# A minibinder against a Burkholderiaceae DUF7693 domain-containing protein

Target sequence: MSAIQASEIVEVFRQALRGEIAVKVEGDESWDKIYCGDVEFMFGEWRIVVFNDCSEFDYVSSALAPDGREGEFDDWWPGSPVDMLTMEELAAMENLVESLEPEVRA

Starting binder sequence: VSAFEKYVLERMKQLRRQLRRLFMYRGASPRNHRKVLMLMHMLRKLKKSNKSFEEKLKEAEKLRKMADEVEKEILQ

Backbone model:
């Protein structure tokens, strides 16, 4: 099975920005409540962990594709997915994730 | 998070911003571009490590000096 390519993750981010897939924060805390550290999301069926660097979108720590392929930060160097976004796209991603609220559990 | 811990995190954030600016600079030689990539990688590994905040600050300042030197080479 092929490794997850950084460009696949970039396309997932771009699909989210275009509103083509849903984005949810996993766990009980929103992005803005985690000062620094990993935050887990679902981008559609992709599970993607992003490092929150004092409210900024720093890097992808790990990803799990819908087909079961896994990837982690060291697998993508020197082509980190976040580094492939434009500055405008990065700002838009930060705005998107800041708007997310954890799901309420019944 | 203590005031000292926030200080260290903010110092590392400023270094990341410097390195990203250099990464986006299109005038760098391939050699210098690779140095910036390596520094970005080292900083990200440092942030993820289990080192104390005192050790992280010490290492981050070493990385900052290396980043300043690469920046001079790039902007000449």
């Amino acid at each position: 099975m092929s490794a997850i390519q950084a460009s696949e993750i970039v396309e997932v981010f771009r699909q989210a920005l275009r509103g083509e897939i849903a984005v949810k924060v996993e766990g009980d805390e929103s992005w803005d409540k985690i000062y620094c550290g990993d935050v887990e999301f679902m981008f559609g069926e992709w599970r993607i962990v992003v490092f929150n660097d004092c409210s900024e979108f720093d890097y992808v720590s790990s990803a799990l594709a819908p087909d079961g392929r896994e990837g982690e930060f060291d697998d993508w160097w020197p082509g980190s997915p976040v580094d492939m976004l434009t500055m405008e796209e990065l700002a838009a991603m930060e705005n998107l994730v800041e708007s997310l609220e954890p799901e309420v559990r019944a | 998070v203590s005031a000292f811990e926030k200080y260290v995190l903010e110092r590392m954030k400023q270094l990341r911003r410097q390195l990203r600016r250099l990464f986006m600079y299109r005038g760098a030689s391939p050699r210098n571009h690779r140095k910036v990539l390596m520094l970005m990688h080292m900083l990200r590994k440092l942030k993820k490590s289990n080192k104390s905040f005192e050790e992280k600050l010490k290492e981050a300042e070493k990385l900052r000096k290396m980043a300043d030197e690469v920046e001079k080479e790039i902007l000449q």

The site on the DUF7693 protein combined acidic residues (D53, E56, D58, D74, D83) with aromatic ones (Y35, Y59, F73, W77). The 76-residue binder met it with two helices, the first running from target Y35 to M87 and the second lying against target F73 and W77.

All structures were computed, as was every verdict on whether binding rose, fell or held. Each candidate was made from, and compared with, the reference, meaning the best design so far.

## The M87 and W77 patches

The first candidate carried M to Y at position 24 and R to E at position 26, and its predicted binding was far stronger than the starting design's. Binder Y24 kept methionine's contact with target M87, added T86, and hydrogen-bonded to the L85 backbone. Binder R20 exchanged its salt bridge with target D83 for a bond to the F57 backbone. Loop position 26 had no lasting contact either way, making tyrosine the likelier cause, though it was not isolated. Both replacements were kept.

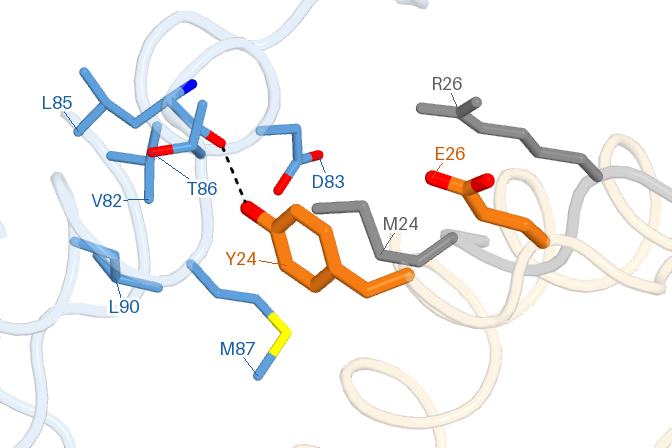
M to Y at position 24 and R to E at position 26, with old side chains gray, new ones orange, and target residues, including L85 and M87, blue. In every panel, a dashed line is a polar contact in that particular model; the description keeps to bonds found in a majority of the models.

The candidate with F to R at position 4, L to I at 9, R to M at 34 and H to W at 41 was predicted to engage the target more strongly than the reference. Binder W41 added target D74 and P78 to histidine's F73 and W77, so its broader ring may have helped. Binder I9 retained target Y35 and C36, positions 4 and 34 stayed off the interface, and binder K13 lost some contacts. All four replacements were carried forward.

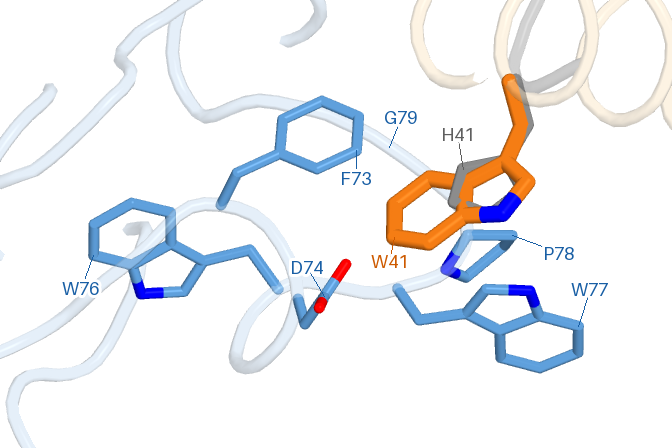
H to W at position 41, with target F73, D74, W77 and P78.

## The acidic center and its flanks

With R to H at position 20, Y to L at 24, L to M at 37 and K to L at 47 in place, modelled binding was far weaker. No reliable pose emerged, and the reference stood. Plausibly, leucine could replace neither binder K47's salt bridges to target D53 and D58 nor the tyrosine's hydrogen bond.

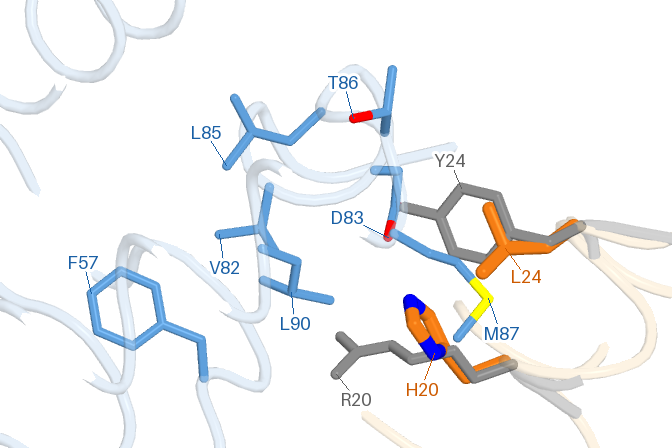
R to H at position 20 and Y to L at 24, overlaid on the reference pose with target F57 and L85.

K to R at position 48 greatly weakened predicted binding and was dropped. Binder K48 had rested against target Y59 and F73. Charge was conserved, so shape may have mattered, but the candidate's placement was too uncertain to show how.

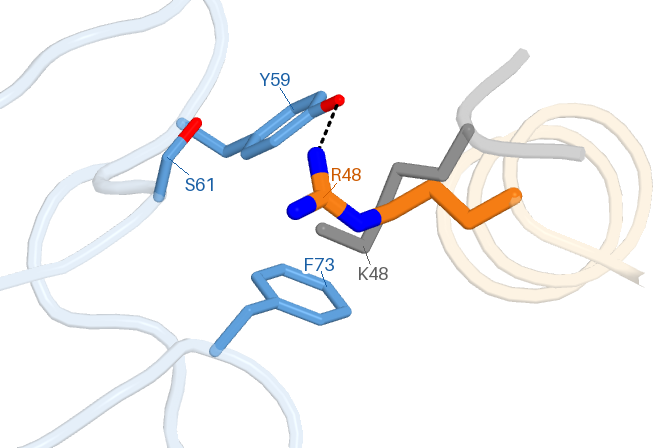
K to R at position 48, with target Y59, S61 and F73.

It seemed that E to Q at position 10, R to Y at 16, R to E at 17 and Y to H at 24 left computed affinity far lower. Binder R16 had paired with target D53 and E56, and binder R17 with that same glutamate. Removing both positive charges and adding an acid probably suited this patch poorly, though no dependable pose confirmed it.

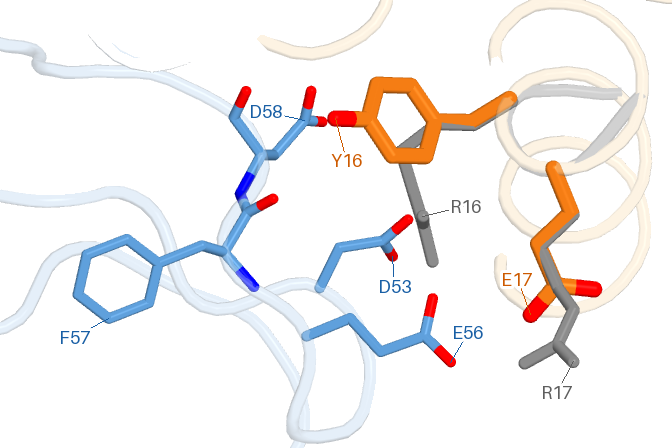
R to Y at position 16 and R to E at 17, overlaid on the reference pose with target D53 and E56.

By the model's reckoning, E to D at position 10, R to E at 16, R to L at 20 and R to H at 44 made a far weaker binder. Its position was unresolved. The missing arginines had supplied salt bridges or backbone hydrogen bonds around target D58, and their loss was a likely cause.

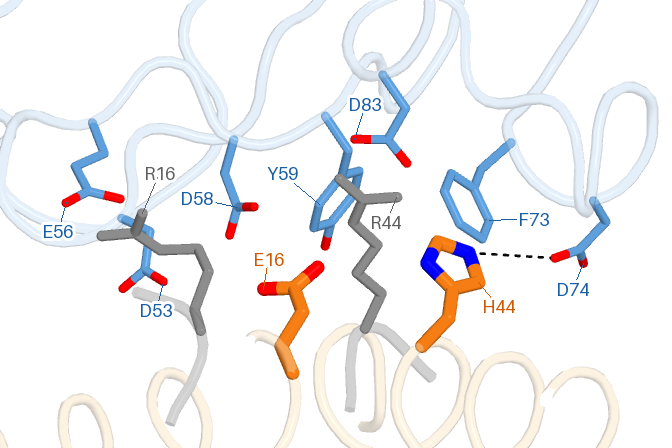
R to H at position 44 and R to E at 16, with target D53, D58 and D83.

Next came E to Q at position 10, F to S at 23, M to H at 40 and K to R at 47, whose predicted binding was far below the reference's. Binder E10 had bonded to target Y35, binder F23 and, marginally, M40 had touched target D83, and binder K47 had paired with target D53 and D58. Without a trustworthy pose, the cause remained open.

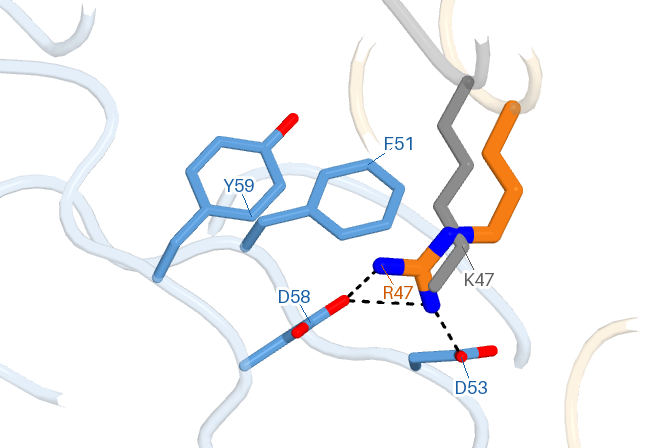
K to R at position 47, with target F51, D53 and D58.

The candidate with W to H at position 41 and K to R at 45 was expected to engage the target far less strongly. It could not be placed reliably. Histidine presumably surrendered some of tryptophan's packing, while arginine may have disturbed binder K45's fit against target F73 and D74. The reference remained unchanged.

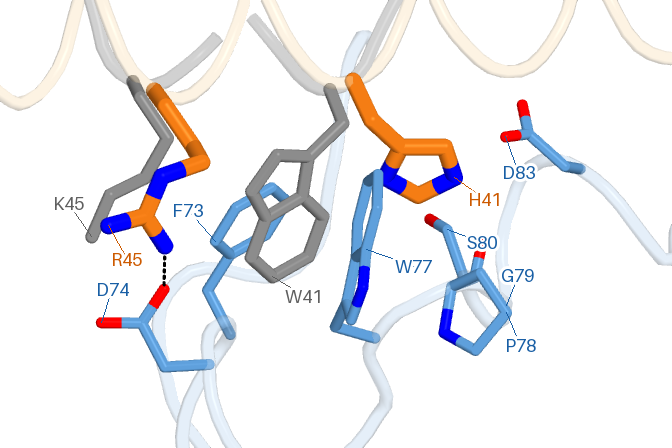
W to H at position 41 and K to R at 45, with target F73, D74 and W77.

## The third helix and the contacts around D58

With V to L at position 70 in place, predicted binding was stronger than for the reference. Neither residue, on the binder's third helix, held a steady contact with the target, so the interface did not explain the gain. This candidate became the reference.

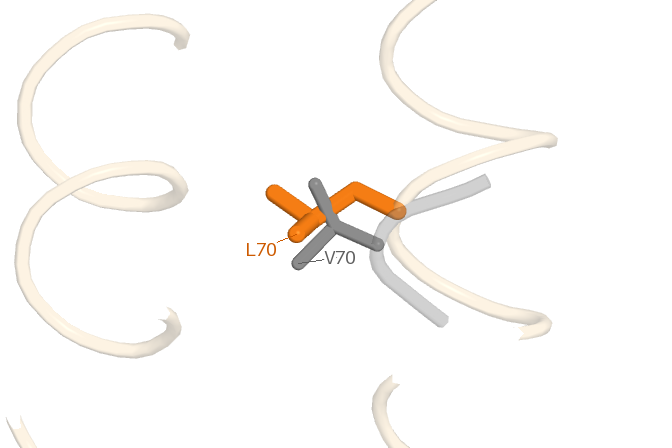
V to L at position 70, with no target residue near enough to draw.

R to K at position 44 sharply weakened modelled binding and was not kept. Lysine still lay against target Y59 and F73 and paired with D83, but lost both the salt bridge and the backbone hydrogen bond to D58. Charge alone was apparently insufficient: arginine's branched tip can serve several partners at once, which lysine's single amine does less readily.

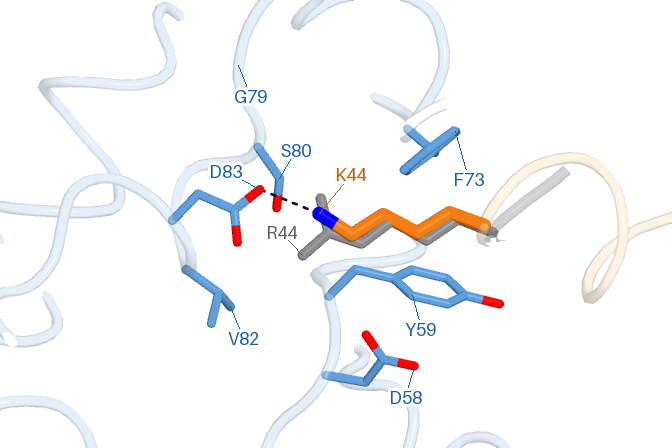
R to K at position 44, with target D58, Y59, F73 and D83.

Together, K to R at position 13, R to K at 20, M to R at 40 and K to R at 45 appeared to leave predicted affinity much lower. Binder K20 paired with target E56 instead of bonding to the F57 and D58 backbone. Binder R40 gained a salt bridge to target D83, while positions 13 and 45 lost target D53 and F73, respectively. The new ion pairs seemingly could not compensate.

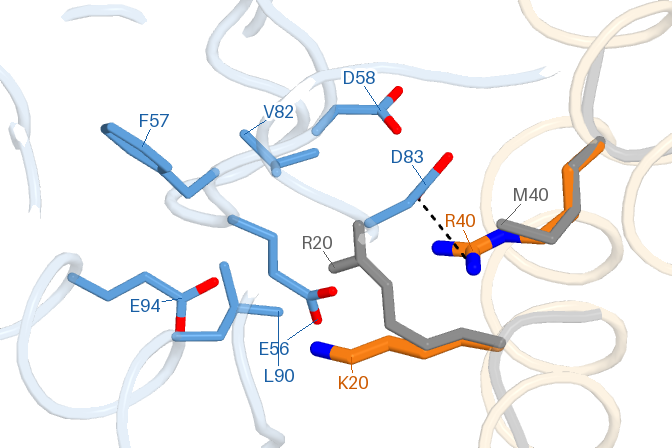
R to K at position 20 and M to R at 40, with target E56, F57 and D83.

The model rated the candidate with R to E at position 17, Y to L at 24, W to Y at 41 and R to K at 44 a far weaker binder. No credible pose was found. Binder K44 had already been unfavorable alone, and target E56 may have repelled the new glutamate.

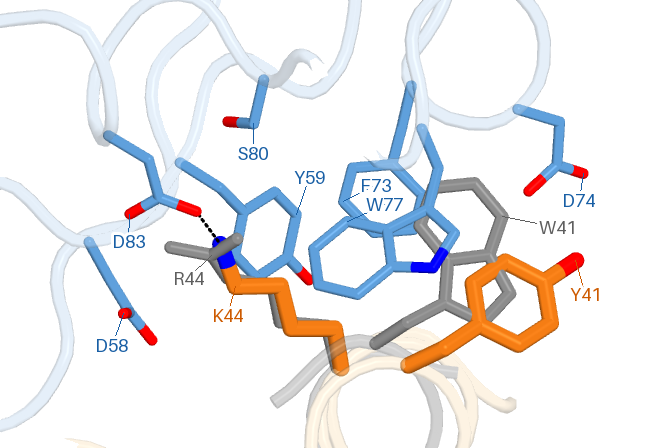
R to K at position 44 and W to Y at 41, with target D58, F73 and W77.

Another candidate combined R to K at position 16, R to T at 20, L to I at 37 and R to I at 44, and its computed binding was far weaker. Its geometry was uncertain, but threonine lacked binder R20's reach, and isoleucine could not reproduce binder R44's salt bridges to target D58 and D83.

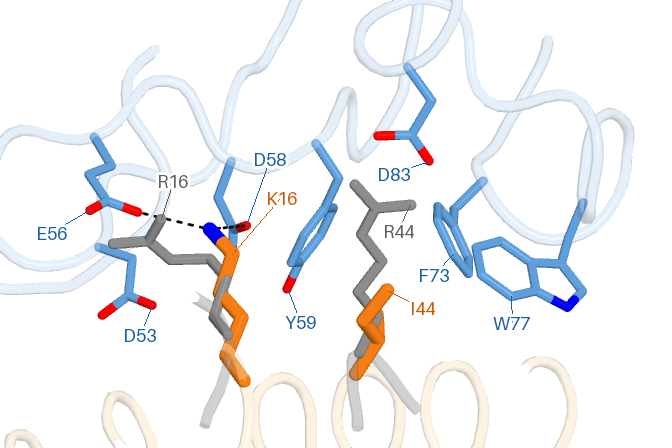
R to I at position 44 and R to K at 16, with target D53, D58 and D83.

## Across the site from Y35 to M87

The candidate with E to K at position 10 and K to Q at 45 was predicted to engage the target far less strongly. No firm pose resulted. Binder E10's hydrogen bond to target Y35 and binder K45's salt bridge to target D74 were both at stake, and either could have mattered.

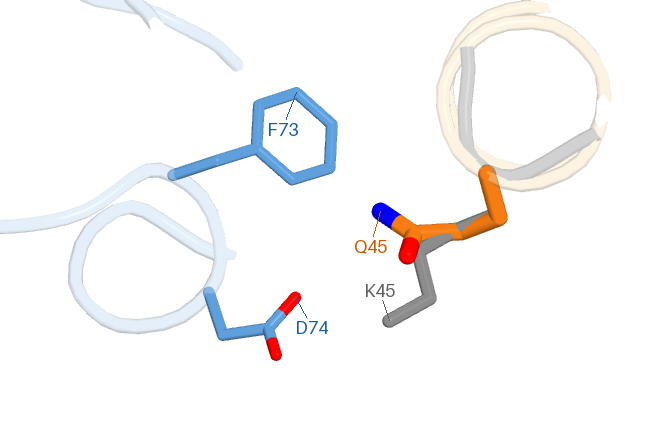
K to Q at position 45, overlaid on the reference pose with target F73 and D74.

With R to A at position 16 and Y to F at 24 in place, expected binding was far weaker. Alanine only grazed target D53, giving up the salt bridges to D53 and E56. Phenylalanine still covered target T86 and M87 but lacked the hydroxyl that bonded to L85. New salt bridges from binder K13 and R20 to target E56 and E94 apparently did not offset these losses.

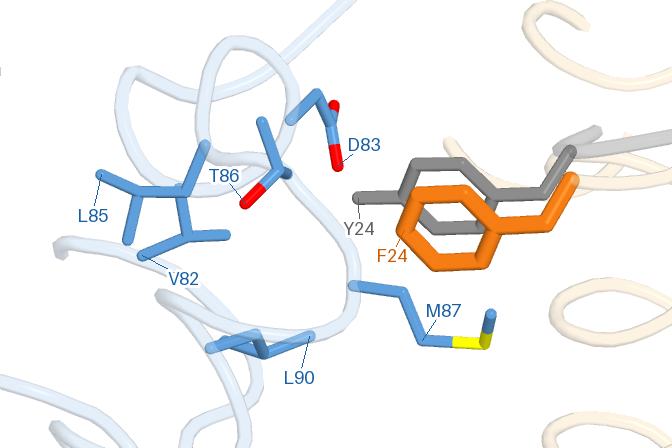
Y to F at position 24, with target L85, T86 and M87.

E to K at position 10, R to Y at 20, F to E at 23 and L to F at 37 greatly weakened computed binding. Binder K10 and Y20 still touched the target but lost their predecessors' hydrogen bonds, and binder E23 brought a like charge near target D83. These costs probably outweighed binder F37's added contact with target G79.

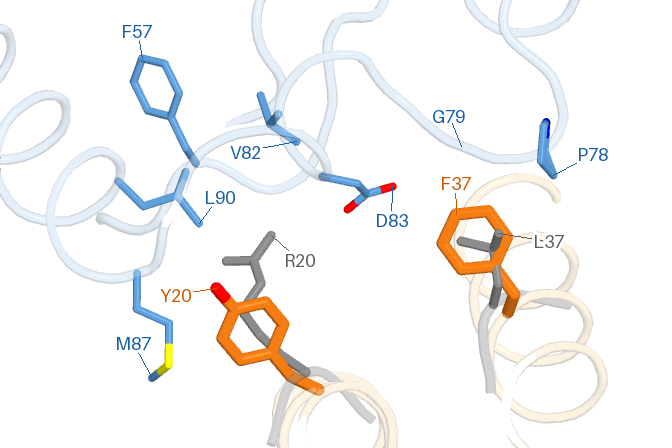
R to Y at position 20 and L to F at 37, with target P78, G79, M87 and L90.

It seemed that I to F at position 9, Y to F at 24, M to E at 38 and W to F at 41 left modelled affinity far lower. The pose was doubtful. Possible causes included the missing hydroxyl at 24, the smaller ring at 41, and a charge where binder M38 had leaned on target W77.

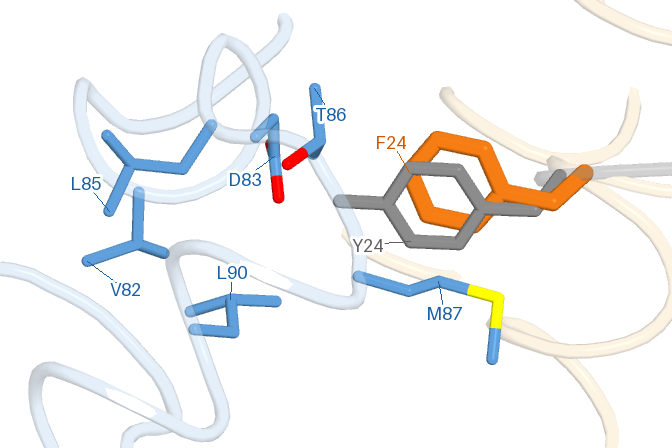
Y to F at position 24, overlaid on the reference pose with target L85 and M87.

By the model's estimate, R to L at position 20 and W to M at 41 gave a far weaker binder. It had no well-defined placement. Leucine's side chain could not bond to the target backbone, and flexible methionine probably covered target F73 and W77 less well than a flat indole ring.

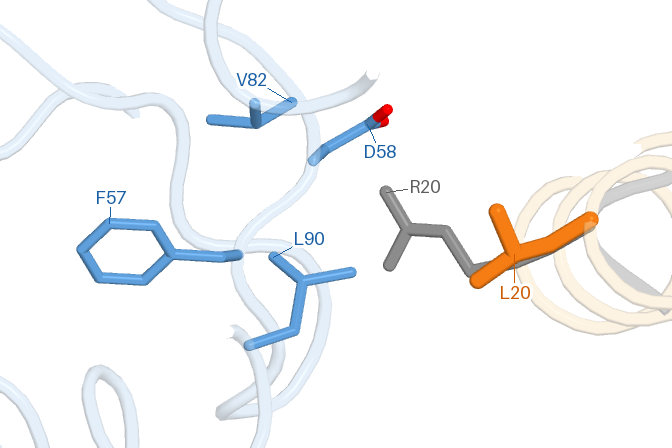
R to L at position 20, overlaid on the reference pose with target F57, D58 and L90.

For K to V at position 6, predicted binding was on par with the reference's. Both residues sat against target Y35, suggesting that this contact relied on nonpolar atoms more than charge. The reference kept its lysine.

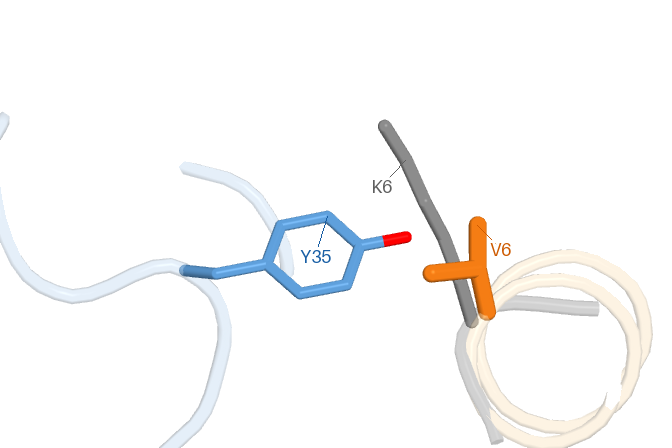
K to V at position 6, with target Y35.

## The whole interface

The best design carried R4, I9, Y24, E26, M34, W41 and L70. It was predicted to bind far more strongly than the start, through a confidently modelled interface.

Final binder sequence: VSAREKYVIERMKQLRRQLRRLFYYEGASPRNHMKVLMLMWMLRKLKKSNKSFEEKLKEAEKLRKMADELEKEILQ

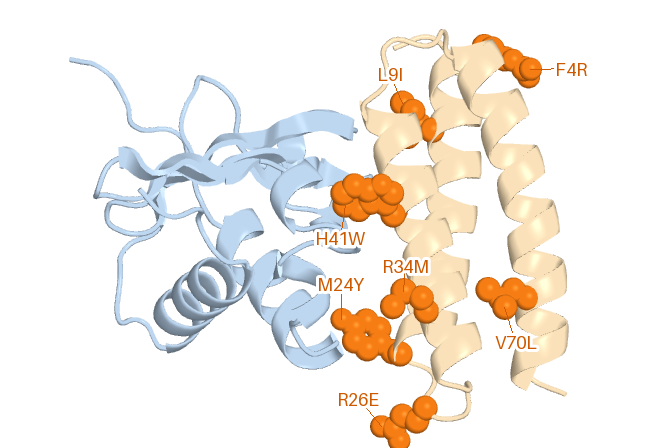
The final complex, with the target pale blue, the binder pale orange, and side chains that differ from the start as orange spheres.

The predictions favored a basic center flanked by aromatic residues. The clearest single requirement was arginine at binder position 44, spanning target D58 and D83, while lysine was preferred to arginine at 48. Evidence from combined replacements supported binder R16, R17, K45 and K47 against the target's acids, R20 and Y24 for backbone hydrogen bonds, W41 for broad packing, and E10 opposite target Y35. Position 6 tolerated valine, and leucine was favored at 70, away from the interface.

The predictions argued against placing acids beside target E56 or D83 and against trading hydrogen bonds for nonpolar contact, although those changes always came with others. Lysine and arginine were not interchangeable: at positions 44 and 48, that exchange alone sharply lowered predicted binding.